Researcher: The surface this nanobody covers is a mostly helical patch on a STAS domain protein from Methanoregulaceae, where hydrophobic side chains lie beside arginines.

The target sequence is: MSTILQVVEERRGVVPVLFLKGRMDATTSPEAEAHINRLIDAGEHQLVVDLSGLEYISSAGLRVLLAGLKRLKQCGGTMKLSALGPEIRKVFDIAGFNRLFAIHGSLDEALGAGPAT

The starting binder is: EVQLVESGGGVVQPGGSLRLSCAASGFTLSKYNMEWVRQAPGKGPEWVSSILAILDFILYADSVKGRFTISRDNSKNTLYLQMNSLRPEDTALYYCARGGSLENLGSGGPPTYSSQGTLVTVSS

The two are predicted to dock like this:
């Protein structure tokens, strides 16, 4: 199986962080979606998604991230993204996501940035 | 041949409304990100609004948020911009542009702009 995604959840203070490692496509995206939805259902309003280990994302993966952002915005929260590699950044540019997400160069920056200004 | 043809511009007083249309041919409009861009006299292009192919997600520039509404009618392959509460600073040539497509994330070229555009003038 060449299509693998690891979803690792950690906490940094009160903020949950999801690390997405590997490939996020139609087959693997439901697992990431389930993790995001469980956090939101549990009342989490702030989420950081670290993409340093993400090698590939399809339109299915993009839909999962956008849907999570919409849910968080509806409850007054936010989704911050960290550590996009150059290939993932190109995909985000084409998808039009540059205007949507607060994207940080590193996890530490995403955790320390505070509210977007 | 890919074509975008804008219409609906005109002269209105401050506080007025206009609805712009952008008729697309040569491609399926709903499969692409679509944008409205404006260019005031003596200024560079300014992004106004986008509707993304993914989930029809809609974005607005802060300067127009709450006053303008982007939409598309897939049966007519046409993009719209409803402009309400118009101000003199909205005076510009308005044109639509085609952005990227989710069907081929590696093949997006520069946005396509109409050579004609449609002029909106807001003055008393």
């Amino acid at each position: 199986m060449s299509t693998i995604l690891q979803v690792v959840e950690e906490r940094r203070g009160v903020v949950p962080v999801l690390f997405l490692k590997g490939r996020m496509d139609a087959t693997t995206s439901p697992e990431a979606e389930a993790h995001i939805n469980r956090l939101i259902d549990a009342g989490e309003h702030q989420l950081v998604v670290d993409l340093s280990g993400l090698e590939y994302i399809s339109s299915a993966g993009l839909r999962v991230l956008l849907a999570g952002l919409k849910r968080l915005k509806q409850c007054g929260g936010t989704m911050k993204l960290s550590a996009l590699g150059p290939e993932i950044r190109k995909v985000f540019d084409i998808a039009g996501f540059n205007r949507l997400f607060a994207i940080h160069g590193s996890l530490d920056e995403a955790l320390g940035a505070g509210p977007a200004t | 041949e890919v074509q975008l043809v804008e219409s609906g511009g005109g002269v209105v007083q401050p506080g007025g409304s206009l609805r712009l249309s952008c008729a697309a041919s040569g491609f399926t409009l709903s499969k692409y990100n679509m944008e409205w861009v404006r260019q005031a006299p003596g200024k560079g292009p300014e992004w106004v609004s986008s509707i993304l192919a993914i989930l029809d997600f809609i974005l607005y520039a802060d300067s127009v948020k709450g006053r303008f509404t982007i939409s598309r009618d897939n049966s007519k392959n046409t993009l719209y911009l409803q402009m309400n509460s118009l101000r003199p600073e909205d005076t510009a040539l308005y044109y639509c542009a085609r952005g990227g497509s989710l069907e081929n994330l590696g093949s997006g070229g520069p946005p396509t702009y109409s050579s004609q555009g449609t002029l909106v003038t807001v003055s008393s």

Modeller: Every structure here is computed, and every statement about binding is a prediction from a modelled interface, not a measurement. Numbering runs sequentially along each chain, without an antibody scheme. Each design is compared with the template, meaning the best binder so far.

Researcher: Binder Ser101 grazes target Ile94, and binder Leu102 rests on target Ser59. True or false: with Ser101→Thr + Leu102→Phe, in CDR3, the binder no longer binds as well as the template.

Modeller: True, it is predicted to bind less well, so the template stays. No reliable pose emerges, leaving no contacts to explain the loss or separate the changes.

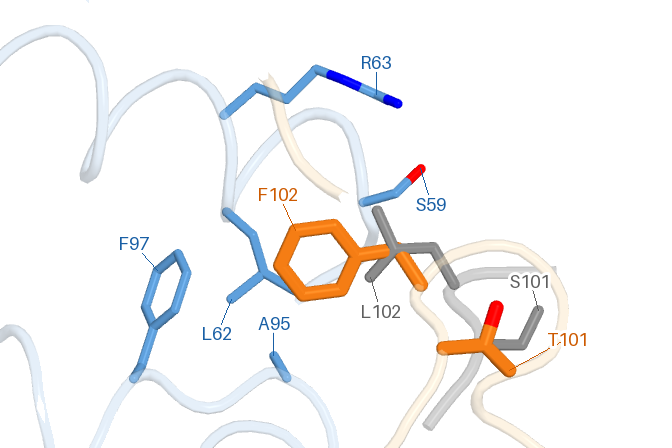
Ser101→Thr + Leu102→Phe near target Ser59, Leu62 and Ala95, with old side chains gray, new ones orange and target residues blue. In every panel, a dashed line is a polar contact in that particular model; some don't hold up in repeat predictions, and the text doesn't count them.

Researcher: Binder Glu35 forms a salt bridge with target Arg99. Does Glu35→Asp strengthen the binder's hold?

Modeller: No, predicted binding stays roughly where it was, and Glu35 remains. The shorter aspartate makes no steady target contact, which suggests this bridge contributes little.

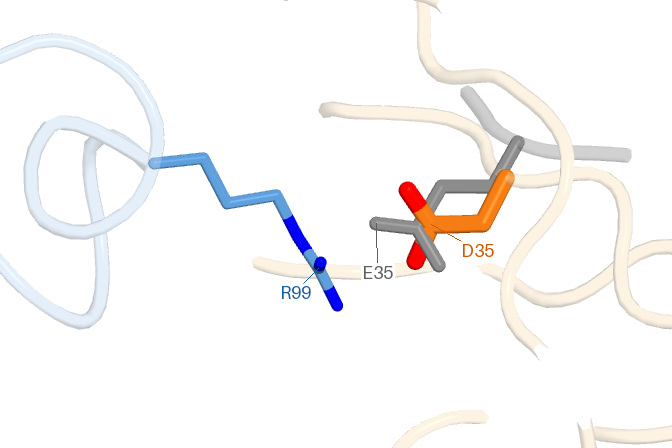
Glu35→Asp beside target Arg99.

Researcher: Binder Ile54, in CDR2, nestles against target Leu62, Arg63, Leu66 and Phe97, while binder Gly100 brushes target Ile94. Characterise the effect of Ile54→Leu + Gly100→Phe.

Modeller: Strongly unfavourable: modelled binding suffers greatly, and neither change is kept. The variant cannot be placed with confidence. Leucine's different branching may fit the hydrophobic patch poorly, or phenylalanine may crowd the space around glycine, but the pair leaves that unresolved.

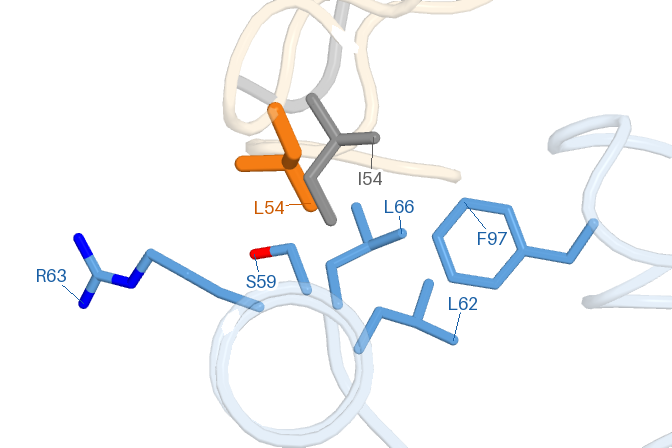
Ile54→Leu among target Leu62, Arg63, Leu66 and Phe97.

Researcher: Binder Pro111, late in CDR3, has no lasting contact with the target. Is binding enhanced by Pro111→Leu?

Modeller: No, it is predicted to be essentially unaltered, so proline stays. Leucine does not engage the target either, and probably has nothing there to bury itself against.

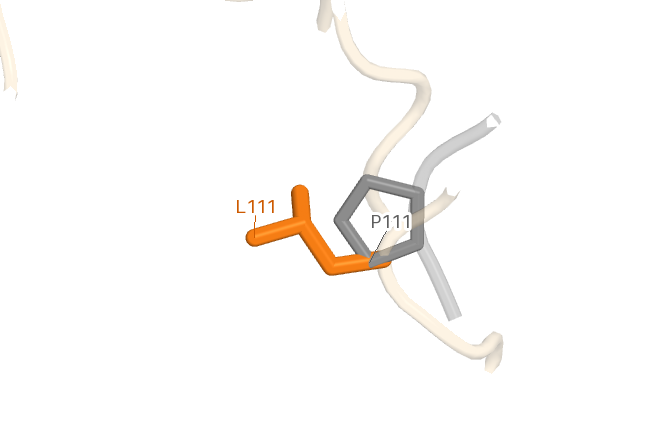
Pro111→Leu, with no target residue close enough to draw.

Researcher: With only Ser101→Thr, at the binder serine that skims target Ile94, would the binder hold more firmly?

Modeller: No, the expected hold is about as firm as before, and the template stands. Threonine touches Ile94 just as lightly. Its extra methyl seems tolerated, which points to Leu102→Phe as the likelier trouble in the earlier pair.

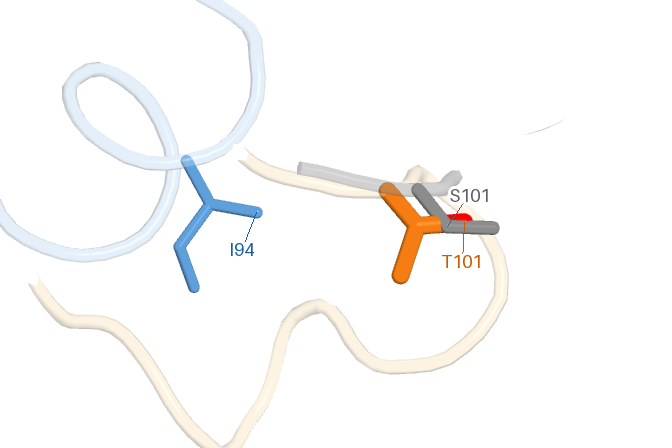
Ser101→Thr beside target Ile94.

Researcher: Binder Gly109, in CDR3, makes no steady target contact. True or false: with Gly109→Lys, binding falls short of the template's.

Modeller: False; it is predicted to bind better, and this becomes the template. Lysine has no persistent partner on the target either, so the contacts do not explain the gain.

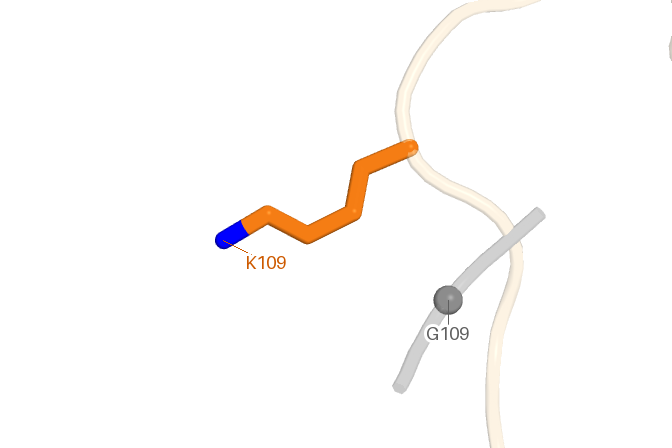
Gly109→Lys, with the old binder laid onto the new pose and no target residue close enough to draw.

Researcher: Binder Asn104 just reaches target Ile94, and binder Leu105 lies against target Ser59, Leu62 and Ile94. Does Asn104→Asp + Leu105→Ala strengthen the hold?

Modeller: No, computed binding gets weaker, and both are set aside. Aspartate has no stable contact and alanine only grazes Ile94, although binder Leu102 now meets target Ala95. Losing leucine's hydrophobic bulk is a plausible cause, but the added negative charge could also matter.

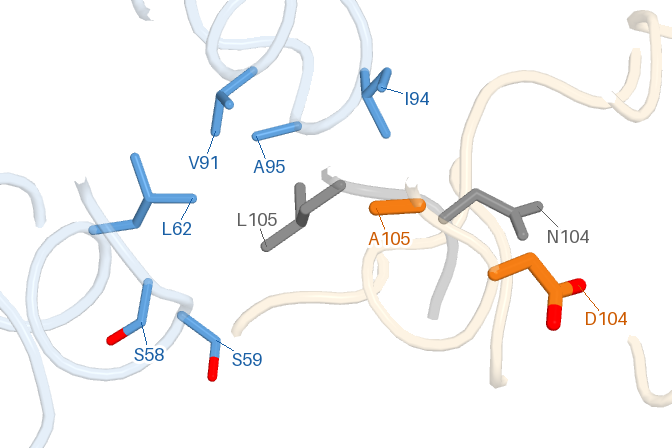
Asn104→Asp + Leu105→Ala near target Ser59, Leu62, Val91 and Ile94.

Researcher: Binder Leu55, in CDR2, leans on target Arg63 and Leu66. How would you characterise Leu55→Glu?

Modeller: Favourable: predicted binding improves, and Glu55 joins Lys109 in the template. Glutamate still lies against target Leu66 and forms salt bridges with target Arg63 and Lys70. Its methylenes apparently preserve some packing while its carboxylate complements the positive charge along this helix.

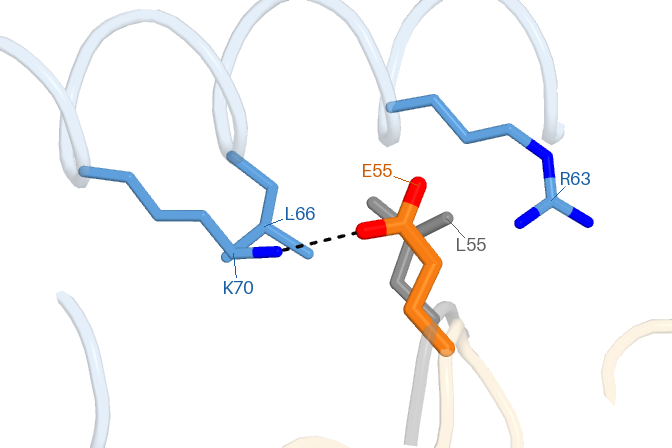
Leu55→Glu beside target Arg63, Leu66 and Lys70.

Researcher: Binder Phe57 covers target Leu66, Lys70 and Leu100, while binder Gly106 has no regular partner. Is binding enhanced by Phe57→Gln + Gly106→His?

Modeller: Yes, the prediction is enhanced binding, and both enter the template. Glutamine retains only the contact with target Leu66. Histidine packs against target Tyr56 and hydrogen-bonds to it and to the backbone of target Ile57. Elsewhere, binder Leu59 gains contact with target Arg99, binder Leu105 reaches target Ala95, and binder Lys109 forms a salt bridge with target Asp93. Histidine's polar ring plausibly anchors CDR3 to this target loop, though neither change is isolated.

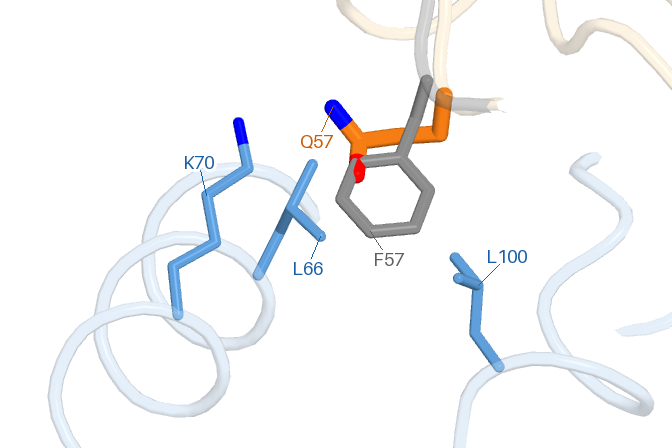
Phe57→Gln beside target Leu66, Lys70 and Leu100.

Researcher: Binder Asn33, in CDR1, hydrogen-bonds to the backbone of target Ile94 and Ala95. Would Asn33→Met give a firmer hold?

Modeller: No, the modelled hold is far less firm, so asparagine stays. There is no trustworthy pose to inspect, but methionine lacks the amide that makes those hydrogen bonds, a likely reason for the loss.

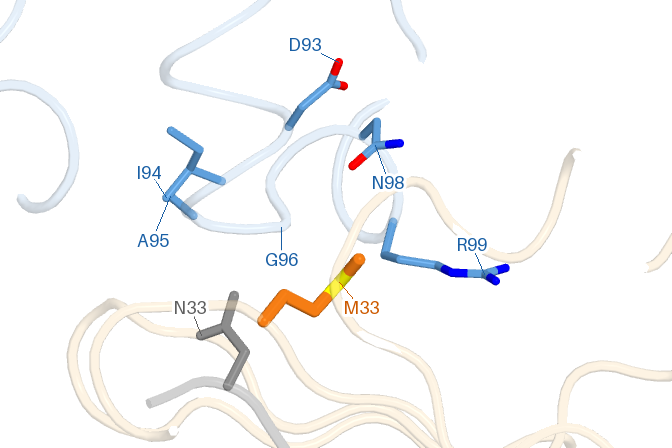
Asn33→Met near target Ile94, Ala95, Gly96 and Arg99.

Researcher: Binder Gly100 lightly touches target Ile94, while binder Lys109 rests on that residue and pairs with target Asp93. True or false: Gly100→Ile + Lys109→Pro binds less well than the template.

Modeller: True, far less well in the prediction, and the pair is dropped. Isoleucine presses on target Ile94, but proline makes no steady contact. Binder Leu105 loses target Ser59, and binder His106 loses its hydrogen bond to target Tyr56. Added bulk, a stiffer backbone or the missing charge could each unsettle CDR3.

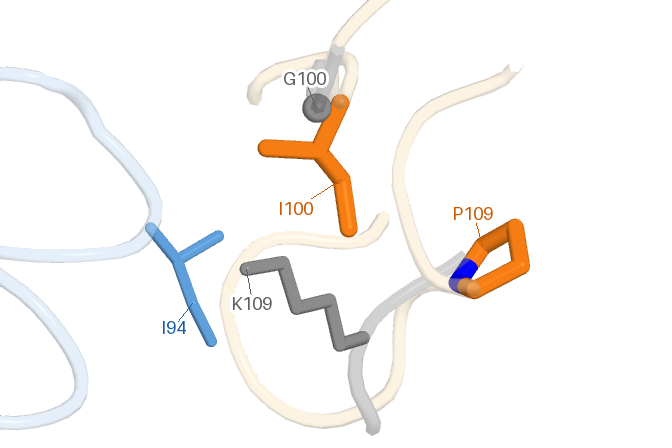
Gly100→Ile + Lys109→Pro near target Ile94, with the old binder laid onto the new pose.

Researcher: Does Asn33→Val, replacing the binder amide that bonds to the backbone of target Ile94 and Ala95, strengthen binding?

Modeller: No, predicted binding gets much weaker, and the template is unchanged. Valine simply sits against target Ala95. Binder Glu35, Leu52 and Gln57 gain contacts with target Arg99, Phe97 and Lys70, respectively, but binder His106 loses its hydrogen bond to target Tyr56, and binder Lys109 its bridge to target Asp93. Together with methionine, this suggests that hydrophobic contact cannot replace asparagine's hydrogen bonds.

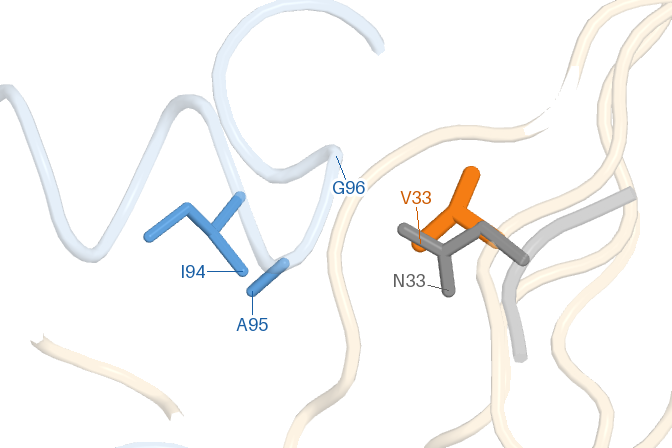
Asn33→Val beside target Ile94, Ala95 and Gly96.

Researcher: In the present template, binder Ser101 brushes target Ile94, and binder Leu102 only skims target Ser59 and Arg63. Characterise Ser101→Thr + Leu102→Phe in this setting.

Modeller: Unfavourable: computed binding suffers, and neither is retained. Threonine still grazes Ile94, while phenylalanine settles against target Ser59, Leu62 and Ala95. However, binder Ile54 loses target Leu62, and binder His106 loses its hydrogen bond to target Tyr56. The ring may make room for itself at the expense of more useful contacts.

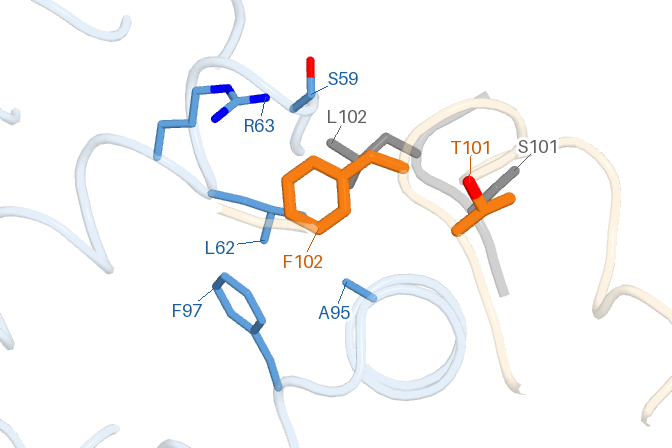
Ser101→Thr + Leu102→Phe near target Ser59, Leu62, Arg63 and Ala95.

Researcher: Binder Leu52 lies over target Gly96, and binder Leu102 has that faint contact with target Ser59 and Arg63. Is binding enhanced by Leu52→Ser + Leu102→Tyr?

Modeller: No, it is predicted to be greatly diminished, so both leucines stay. No dependable pose is available. Serine may leave Gly96 uncovered, and tyrosine may crowd the interface, but their shares of the loss are unknown.

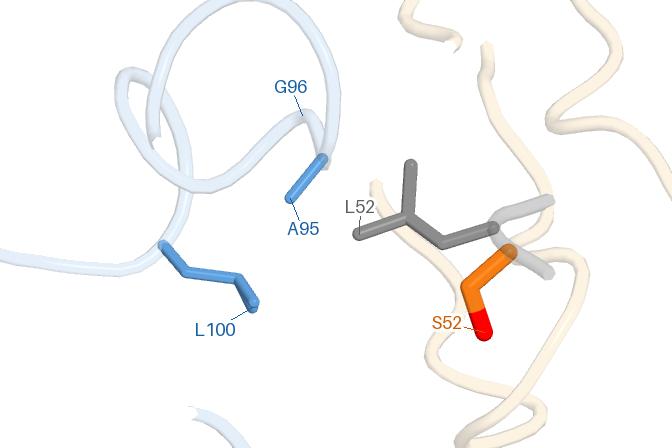
Leu52→Ser near target Ala95, Gly96 and Leu100, with the variant laid onto the earlier design's pose.

Researcher: With Leu102→Phe alone, where the binder's leucine hardly reaches target Ser59 and Arg63, would the hold be firmer?

Modeller: No, it is expected to be less firm, and leucine remains. Phenylalanine packs against target Ser59 and Leu62, and binder Glu55 regains a bridge to target Arg63, yet binder His106 again loses its hydrogen bond to target Tyr56. The ring is enough to cause a loss by itself, perhaps by shifting CDR3.

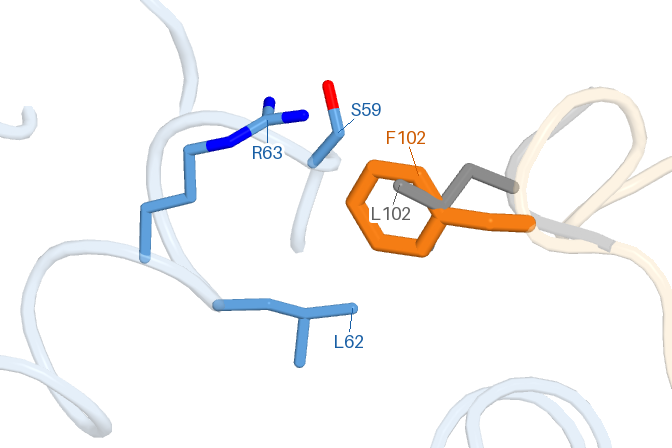
Leu102→Phe beside target Ser59, Leu62 and Arg63.

Researcher: Binder Leu59 rests against target Arg99 and Leu100. True or false: with Leu59→Asn, the binder no longer matches the template.

Modeller: True, modelled binding is weaker, so the change is left out. Asparagine hydrogen-bonds to the backbone of target Arg99, and binder Gln57 reaches target Leu100, but binder Lys109 loses its bridge to target Asp93. The new hydrogen bond apparently does not repay the lost packing and salt bridge.

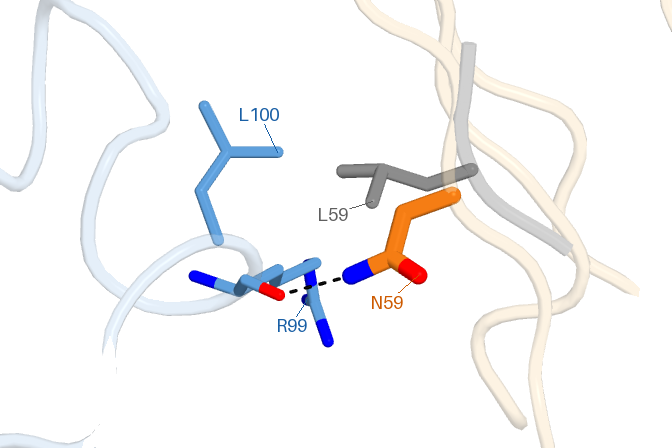
Leu59→Asn beside target Arg99 and Leu100.

Researcher: Binder Asn104 makes glancing contact with target Ile94. Does Asn104→Leu strengthen the hold?

Modeller: No, predicted binding stays about level, and asparagine is kept. Leucine touches Ile94 no more closely. This tolerance makes Leu105→Ala the likelier cause of the earlier paired loss, although aspartate alone is untested.

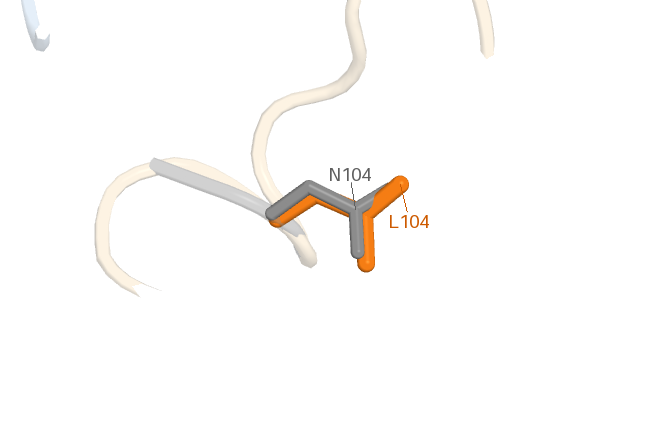
Asn104→Leu, with no target residue close enough to draw.

Researcher: Which design comes out best overall?

Modeller: The one carrying Leu55→Glu + Phe57→Gln + Gly106→His + Gly109→Lys. It is predicted to bind far better than the start, with a confidently modelled interface.

Its sequence is: EVQLVESGGGVVQPGGSLRLSCAASGFTLSKYNMEWVRQAPGKGPEWVSSILAIEDQILYADSVKGRFTISRDNSKNTLYLQMNSLRPEDTALYYCARGGSLENLHSGKPPTYSSQGTLVTVSS

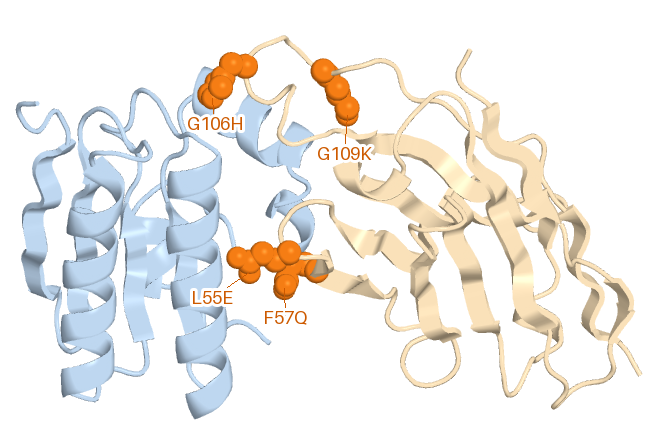
The whole final complex, with the target pale blue, the binder pale orange and side chains that differ from the start as orange spheres.

Researcher: What does this target want from a binder?

Modeller: The predictions favour a hydrophobic centre with well-placed polar partners. Binder Ile54 covers target Leu62, Arg63, Leu66 and Phe97, while binder Leu105 covers target Ser59, Leu62, Val91, Ile94 and Ala95. Binder Trp47, Leu52 and Leu59 extend that packing across target Gly96, Arg99 and Leu100.

Among the binder's polar positions, they favour asparagine at 33 for the backbone of target Ile94 and Ala95, glutamate at 55 facing target Lys70, and lysine at 109 near target Asp93. Binder His106, against target Tyr56 and Ile57, is favoured in combination with binder Gln57.

They argue against hydrophobic replacements at binder position 33, an aromatic ring at 102 and asparagine in place of leucine at 59. Shrinking binder Leu52 or Leu105, reshaping Ile54, enlarging Gly100 or putting proline at 109 also looks risky, though that evidence comes only from paired changes. Above all, the predictions favour new contacts that leave the existing hydrogen bonds and central packing intact.